User: The target is an HNH homing endonuclease from an unclassified Saclayvirus.

Target sequence: MQTSTKYDVGFDSDGLLVSPNGILYKGDGSIRTLYDNGKGYKFVRIHKRGTKEAKQFYVHRLVAEMFIGCVDGLQVNHIDGDKSNNCVSNLEIVTPKENIKHSHETGLSKPRRKYGSTEFRSDKVFTQAYLFVKIGVGNITQIAESLNMSRTTLSSVMNKRTHARLTNMLDEVFNL

Starting nanobody: EVQLVESGGGLVQAGGSLRLSCVASGIDVFYSALAWYRQPPGNERDWVATILYSFIAYADSVKGRFTVSRDNAKNTLYLQMNSLEPEDTATYYCWDKENNIWGQGTLVTVSS

Predicted starting complex, target first:
Amino acid sequence: MQTSTKYDVGFDSDGLLVSPNGILYKGDGSIRTLYDNGKGYKFVRIHKRGTKEAKQFYVHRLVAEMFIGCVDGLQVNHIDGDKSNNCVSNLEIVTPKENIKHSHETGLSKPRRKYGSTEFRSDKVFTQAYLFVKIGVGNITQIAESLNMSRTTLSSVMNKRTHARLTNMLDEVFNL
Amino acid sequence: EVQLVESGGGLVQAGGSLRLSCVASGIDVFYSALAWYRQPPGNERDWVATILYSFIAYADSVKGRFTVSRDNAKNTLYLQMNSLEPEDTATYYCWDKENNIWGQGTLVTVSS
């Protein structure tokens, strides 16, 4: 199973897997190199196949989008102020002030959104935990810690003692 | 109401490339299990690829030639098809697994 480059339509890459602790992997499980923009923000470069052309993607935005929600047109802040700490628990999605009225009128989002503030143990979290372990990026202990869930909880999901409807669907759609 | 609208099909010579689009409404393409299927003339629909979050799976027949991607700002799913062969001739559909919603399809014809 391969991962995709979310922001790079038309770029062919070695895959991009975004873990909840801010470590990024290639599709083969090797760790991607992180660069610094000179101001402390970490990013990756994703190359277009057969060329030197590349795009840059900020780690905090990738992690927030993967585990919290859509970041398009929004800001992603580091809660503790440490820009190198890209663990999802240290990230929040912030609606700019000029967009707050629109968000309230549509009910799309709150001014600030954090991992686990309202959606802990959701199907979205279990889906990603299941798939990360199935593709061998991390073991049950590592993935459970990254998602702030107990190893026992994740082990039950992997063994289909819990959430079997979800994990059976994932096996089917991903041909696992 | 969930809707999926495919486009980008057409006639192409063997060895050529096409990019298909699937514009979604009523769902968020990043958080939905979406798939590409194709139906060759006179045959059943065949699975091509599935995407959910950053995870993608491909049918063996298209691996290395086809690439799935998304543009979240446009709420659009793409299928980049390279090194096309006459056997790739089919109507291509996008599918939302959770709602069991299909697009209308877009025809791809690959000539020798």
């Amino acid at each position: 199973m391969q991962t995709s480059t979310k922001y790079d339509v038309g770029f062919d890459s070695d895959g991009l897997l975004v873990s909840p602790n801010g470590i990024l992997y290639k599709g083969d499980g090797s760790i991607r190199t992180l660069y610094d923009n000179g101001k402390g923000y970490k990013f990756v470069r994703i190359h277009k196949r057969g060329t030197k052309e590349a795009k840059q993607f900020y780690v905090h935005r990738l992690v927030a989008e993967m585990f919290i929600g859509c970041v398009d047109g929004l800001q992603v802040n580091h809660i503790d102020g440490d820009k190198s700490n890209n663990c999802v628990s240290n990230l929040e999605i912030v609606t700019p002030k000029e967009n707050i009225k629109h968000s309230h009128e549509t009910g799309l989002s709150k001014p600030r959104r954090k991992y686990g503030s309202t959606e802990f143990r959701s199907d979205k979290v279990f889906t990603q935990a299941y798939l990360f372990v199935k593709i061998g990026v991390g073991n049950i202990t590592q993935i459970a810690e990254s998602l702030n869930m107990s190893r026992t909880t994740l082990s039950s999901v992997m063994n289909k003692r819990t959430h079997a409807r979800l994990t059976n669907m994932l096996d089917e759609v991903f041909n696992l | 109401e969930v809707q999926l609208v495919e486009s980008g099909g057409g006639l192409v010579q063997a060895g050529g490339s096409l990019r298909l689009s699937c514009v979604a409404s009523g769902i968020d393409v990043f958080y939905s299990a979406l798939a590409w299927y194709r139906q060759p003339p006179g045959n059943e629909r065949d699975w091509v690829a599935t995407i959910l979050y950053s995870f993608i799976a491909y049918a063996d027949s298209v691996k290395g030639r086809f690439t799935v991607s998304r543009d979240n700002a446009k709420n659009t799913l793409y299928l980049q098809m390279n090194s096309l062969e006459p056997e790739d001739t089919a109507t291509y559909y996008c599918w939302d697994k959770e709602n069991n919603i299909w697009g209308q399809g877009t025809l791809v014809t690959v000539s020798s």

Advisor: Every structure and effect described here is computed, by predicting the complex and assessing its interface, rather than measured.

User: Numbering each chain sequentially, what does the nanobody mutation I56T do?

Advisor: It is expected to hurt. Either side chain at this CDR2 position only grazes target Phe174, but the pose shifts, and CDR1 loses its contacts with target Lys6 and Gly69. The cost may therefore be indirect. The starting design remains the incumbent.

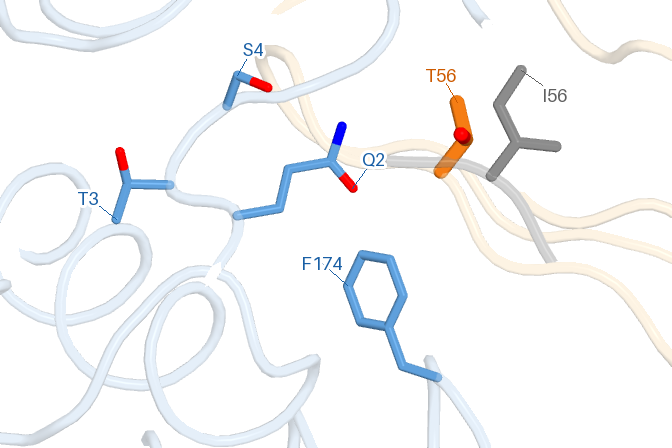
I56T near target Thr3, Ser4 and Phe174, with the old side chain gray, the new one orange and target residues blue. Each close-up shows one of several predicted models, with close polar atoms joined by dashes; only those that persist from model to model count as bonds in the text.

User: What about L52Y+Y53P?

Advisor: Predicted binding is sharply reduced. In the incumbent's CDR2, Leu52 rests on target Phe174 and Tyr53 on target Lys124 and Thr127. The mutant cannot be placed reliably. Proline removes a ring and constrains the backbone, but either mutation could be responsible.

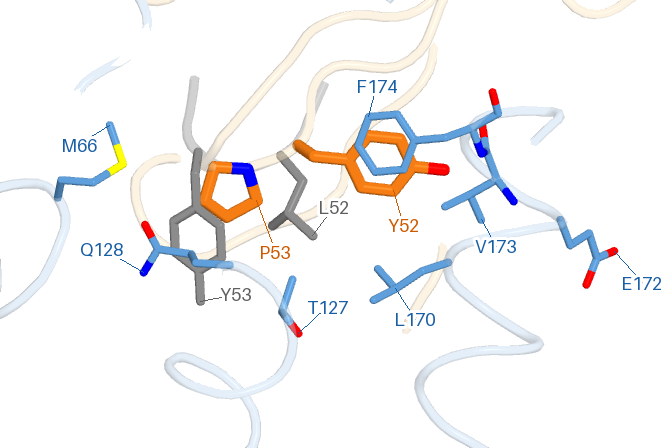
L52Y+Y53P overlaid on the earlier pose, near target Met66, Thr127 and Phe174.

User: And Y31R+Y53A+S54T?

Advisor: This is expected to be a much weaker binder, with no dependable pose. It removes the binder's Tyr53 ring along with CDR1 Tyr31, which hydrogen-bonds to the target backbone at Glu65, Gly69 and Cys70. Those losses probably matter more than changing binder Ser54, which only brushes target Met66.

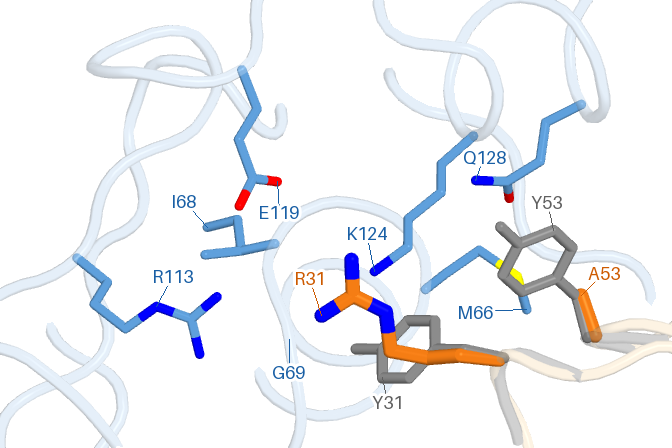
Y31R and Y53A overlaid on the earlier pose, near target Met66, Gly69 and Lys124.

User: How does S54H+F55M fare?

Advisor: Predicted binding is improved, making this the incumbent. The pose shifts, and binder His54 reaches target Leu16 and forms a backbone hydrogen bond with Gly10. Binder Met55 keeps the hydrophobic contacts with target Leu131, Phe132 and Phe174, giving up Gln128 and Ile135. The new backbone pairing may help, though neither mutation is isolated.

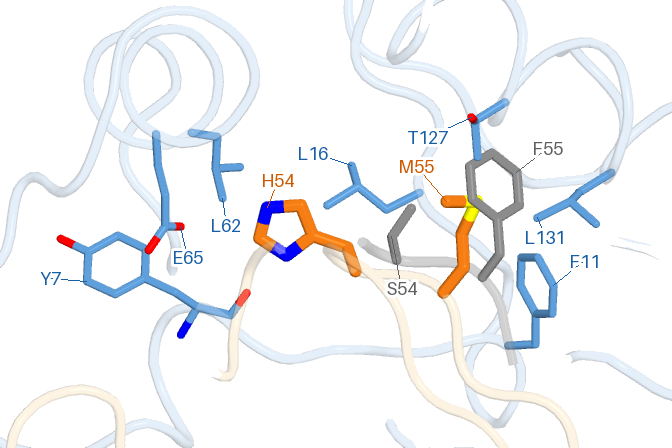
S54H+F55M near target Tyr7, Leu16 and Leu131.

User: What does Y58F do?

Advisor: It is computed to be unfavorable. CDR2 Tyr58 skims target Arg49, whereas Phe58, lacking the hydroxyl, pairs its backbone with target Lys6. Binder Lys63 gains contact with target Thr5, while binder Trp95 leaves target Glu172. This exchange does not clearly explain the result.

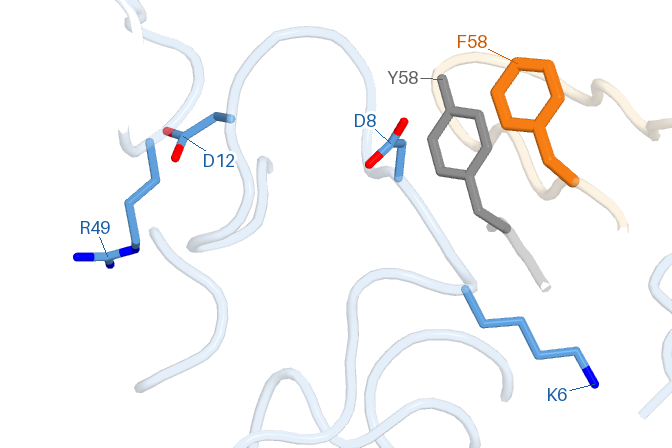
Y58F near target Lys6, Asp8 and Arg49.

User: And D28T+F30L, in CDR1?

Advisor: The pair is expected to hurt badly. Binder Asp28 has no stable target partner, while Phe30 lies against target Glu65. Losing the ring or altering the loop's shape could matter, but there is no reliable mutant pose to tell from.

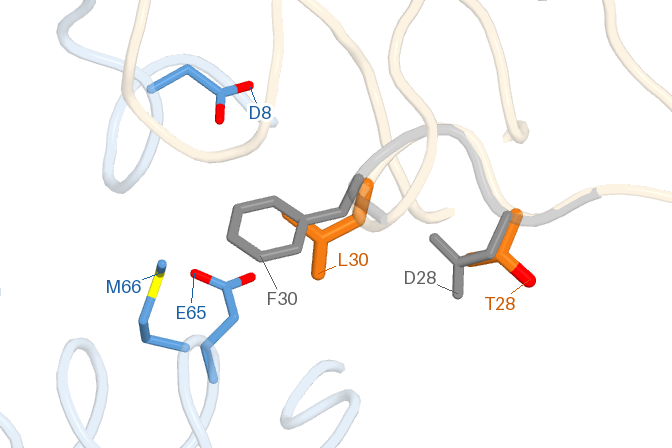
D28T+F30L overlaid on the earlier pose, near target Asp8, Glu65 and Met66.

User: What happens with T50G+K97Y?

Advisor: It is expected to be a stronger binder and becomes the incumbent. Glycine gives up binder Thr50's hydrogen bond to the target Val173 backbone, but framework Trp47 now bonds there, perhaps using the freed space. In CDR3, Tyr97 covers target Met169, Glu172 and Val173 as lysine does, without the salt bridge. Binder Ala33 and Ile56 gain packing, while His54 loses its backbone bond. Neither mutation can take sole credit.

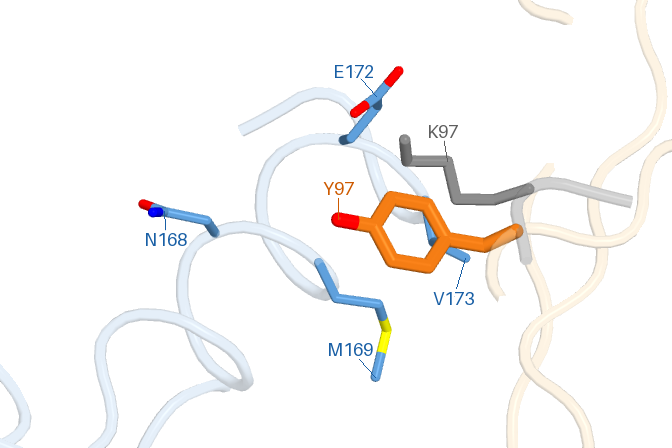
K97Y near target Met169, Glu172 and Val173.

User: What about F30L+Y31D?

Advisor: Predicted binding is reduced. Binder Leu30 touches target Cys70 instead of Glu65 and Met66. Binder Asp31 keeps none of tyrosine's hydrogen bonds or its packing against target Gly69 and Lys124. A short, negative side chain is plausibly a poor partner for backbone carbonyls.

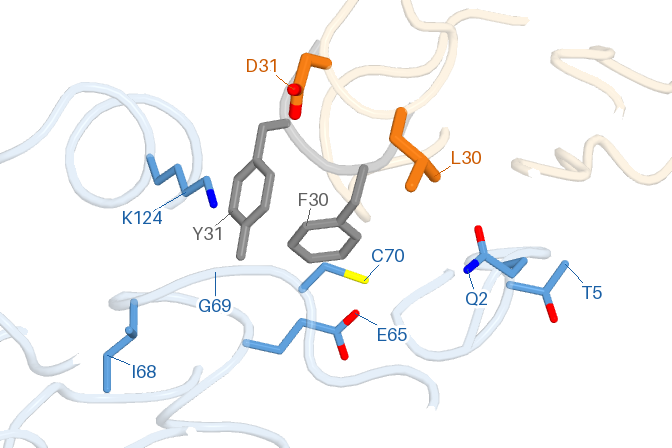
F30L+Y31D near target Glu65, Gly69, Cys70 and Lys124.

User: And Y31P+L52Y?

Advisor: This is computed to be unfavorable. Binder Tyr52 extends beyond target Phe174 to Thr127, Met169 and Leu170, but Pro31 holds no lasting contact. The pose shifts, and binder Phe30 and Tyr53 lose packing as His54 and Met55 gain some. The gains apparently fail to offset the loosened CDR1.

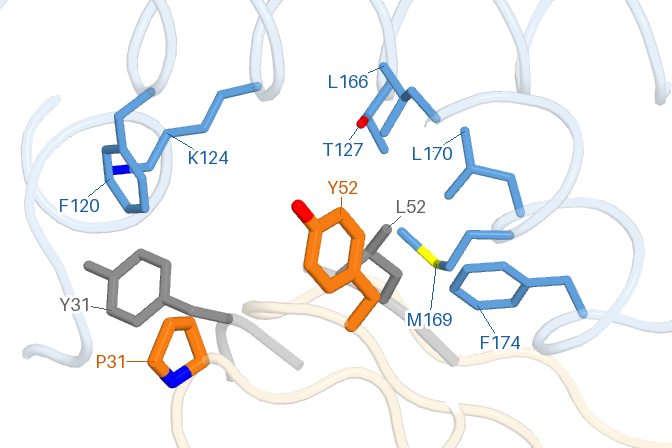
Y31P+L52Y near target Lys124, Thr127, Leu170 and Phe174.

User: How does G50T+Y53F fare?

Advisor: Predicted binding is greatly reduced, and no trustworthy pose emerges. The mutant restores binder Thr50 and strips the hydroxyl from Tyr53, which sits against target Met66, Lys124 and Thr127. Earlier incumbents accommodate Thr50, so the hydroxyl may matter, or threonine may no longer suit this background.

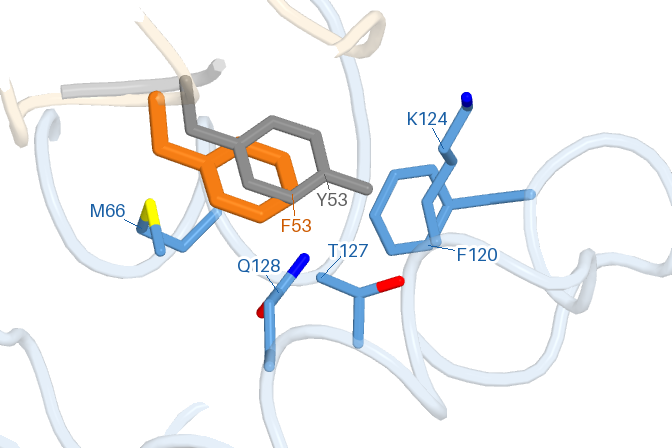
Y53F near target Met66, Lys124 and Thr127.

User: What does Y31T+Y53E+Y97R do?

Advisor: It is expected to hurt severely. Each CDR loses a contacting tyrosine, including both rings that meet target Lys124. Losing so much aromatic surface is a likely cause, but the mutant's placement is too uncertain to divide the blame.

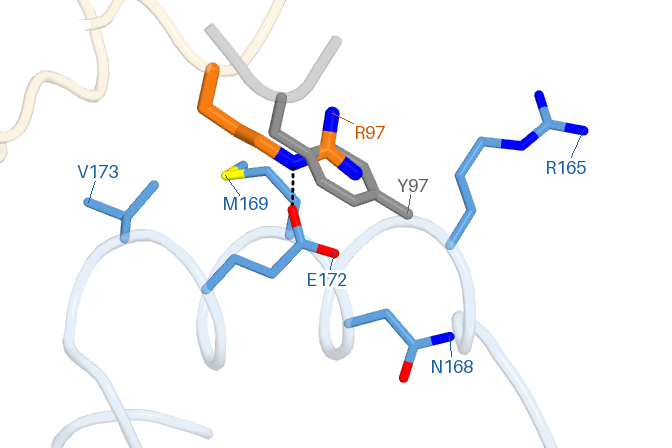
Y97R near target Arg165, Met169 and Glu172.

User: And Y97R alone?

Advisor: It is expected to help, and it joins the incumbent. Binder Arg97 keeps the packing against target Met169, Glu172 and Val173 and adds a salt bridge to Glu172. A long side chain with a positive tip seems to suit this partly greasy, partly acidic helix, despite some lost CDR2 packing. The preceding mutant's trouble thus probably lies with Y31T, Y53E or both.

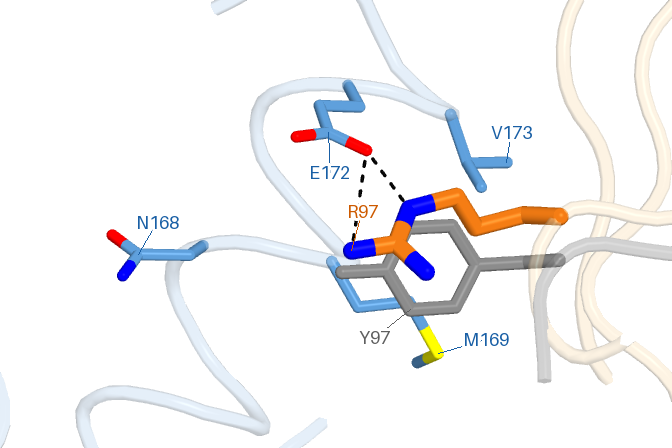
Y97R near target Met169, Glu172 and Val173.

User: What about I56R+A57E?

Advisor: This is computed to be strongly unfavorable. Binder Arg56 still hydrogen-bonds to target Asp8, but the backbone-to-backbone pairing is gone. Binder Ala57 fits against target Tyr7 and Phe174, whereas Glu57 keeps only Phe174. Both the lost pairing and a charge in that aromatic niche could be costly.

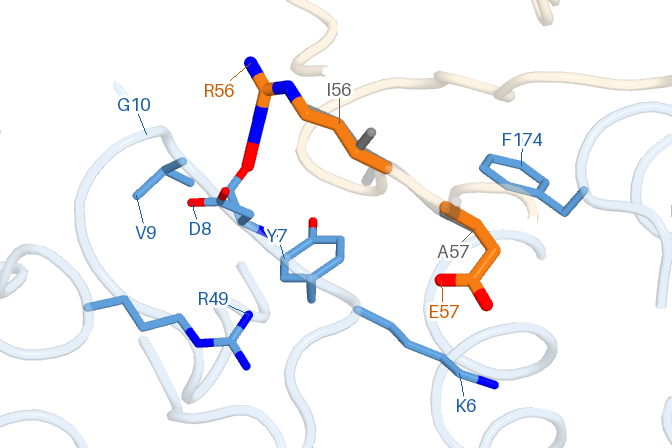
I56R+A57E near target Tyr7, Asp8 and Phe174.

User: And M55F+I56T?

Advisor: It is expected to be a weaker binder. Binder Phe55 gains target Val9 but loses Tyr7 and Thr127, and the backbone bond from position 56 moves from target Asp8 to Val9. Since I56T alone is unfavorable in the starting design, threonine is the likelier culprit.

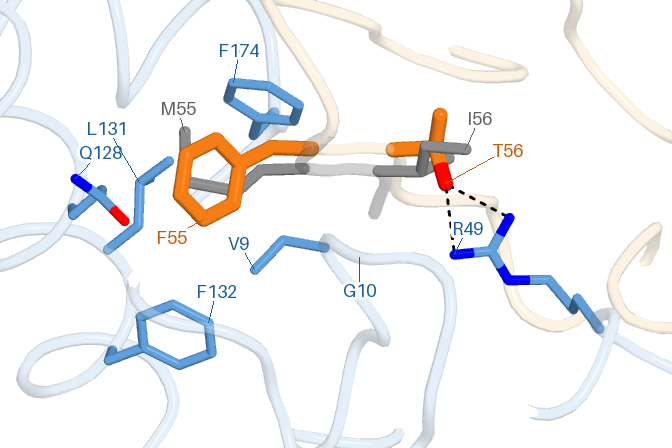
M55F+I56T near target Val9, Leu131 and Phe174.

User: What does L52Y do alone?

Advisor: Predicted binding is sharply reduced. Binder Tyr52 again adds target Thr127, Met169 and Leu170, but binder Tyr53 loses target Thr127 and binder Met55 loses target Phe174. The larger ring seems to gain its contacts by crowding out its neighbors.

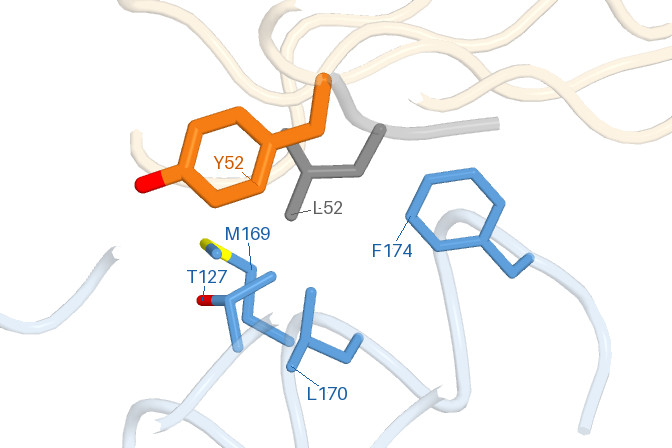
L52Y near target Thr127, Met169, Leu170 and Phe174.

User: How about G50Y+I51T+A57Y?

Advisor: This is expected to hurt greatly, leaving no credible pose. Binder Gly50 and Ile51 lightly touch target Val173 and Phe174, and Ala57 nestles against target Tyr7 and Phe174. The new rings may simply not fit, though I51T could also disturb the loop.

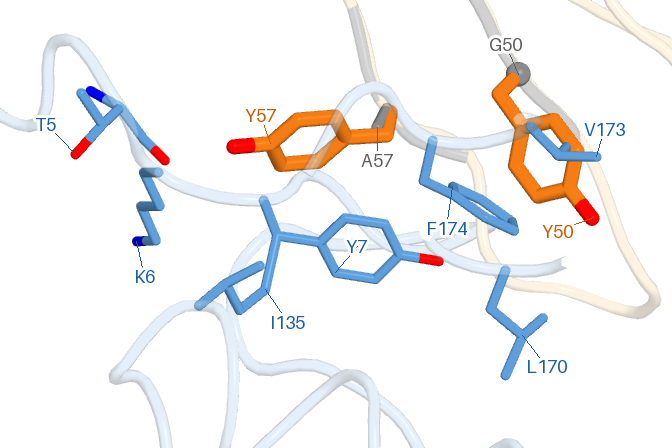
G50Y and A57Y overlaid on the earlier pose, near target Tyr7, Val173 and Phe174.

User: What happens with Y31H+M55F+I56K?

Advisor: It is computed to be favorable and becomes the incumbent. Binder His31 preserves tyrosine's packing and hydrogen-bonds to the target backbone at Glu65 and Met66. Binder Phe55 covers a narrower patch than methionine, target Val9, Leu131 and Phe174. Binder Lys56 keeps the backbone bond to target Asp8 and also lies against that acidic residue. Binder His54 leaves target Leu16, but Tyr58 now pairs with the target Lys6 backbone. The extended pairing may help, although the mutations' shares cannot be separated.

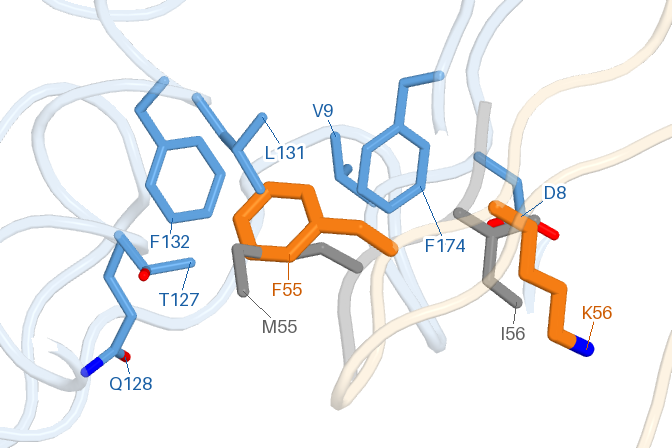
M55F and I56K near target Asp8, Val9, Leu131 and Phe174.

User: And F55L?

Advisor: It is expected to be a far weaker binder. Binder Leu55 touches the same target residues, Val9, Leu131 and Phe174, so the contacts do not explain the drop. Leucine may fill the site less well than a broad ring or a long, flexible methionine.

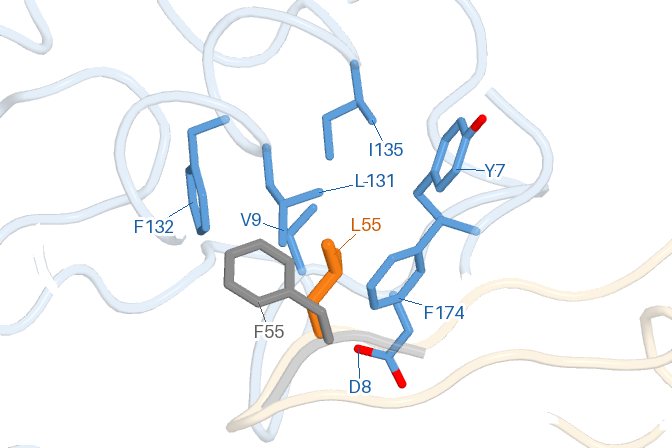
F55L near target Val9, Leu131 and Phe174.

User: Which design comes out best overall?

Advisor: The incumbent carrying Y31H+T50G+S54H+I56K+K97R, with position 55 back at phenylalanine. Its predicted binding is greatly improved over the start, and its interface is modelled with confidence.

Final nanobody: EVQLVESGGGLVQAGGSLRLSCVASGIDVFHSALAWYRQPPGNERDWVAGILYHFKAYADSVKGRFTVSRDNAKNTLYLQMNSLEPEDTATYYCWDRENNIWGQGTLVTVSS

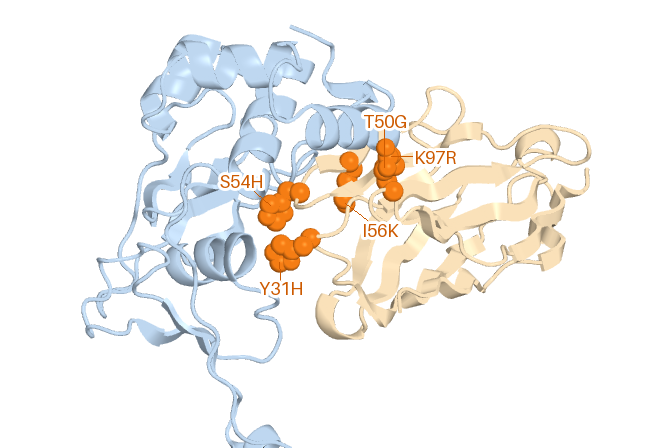
The whole final complex, with the target pale blue, the binder pale orange and side chains that differ from the start as orange spheres.

User: What does this target want from a binder?

Advisor: The predictions favor a CDR2 that pairs its backbone, through positions 54, 56 and 58, with target Gly10, Asp8 and Lys6, while hydrophobic side chains gather around target Phe174. On the binder, that means leucine at 52, phenylalanine or methionine at 55, and small residues at 50 and 57, with Trp47 bonding to the target Val173 backbone.

They also favor binder Phe30 and Tyr53 against target Met66, a ring that can donate a hydrogen bond at 31, and arginine at 97 facing target Glu172.

The clearest changes to avoid, each predicted to hurt alone, are L52Y and F55L, followed by I56T and Y58F. Combined mutants suggest, less firmly, avoiding the loss of aromatic rings at 30 and 31, the replacement of Tyr53, bulk at 50, and bulk or charge at 57.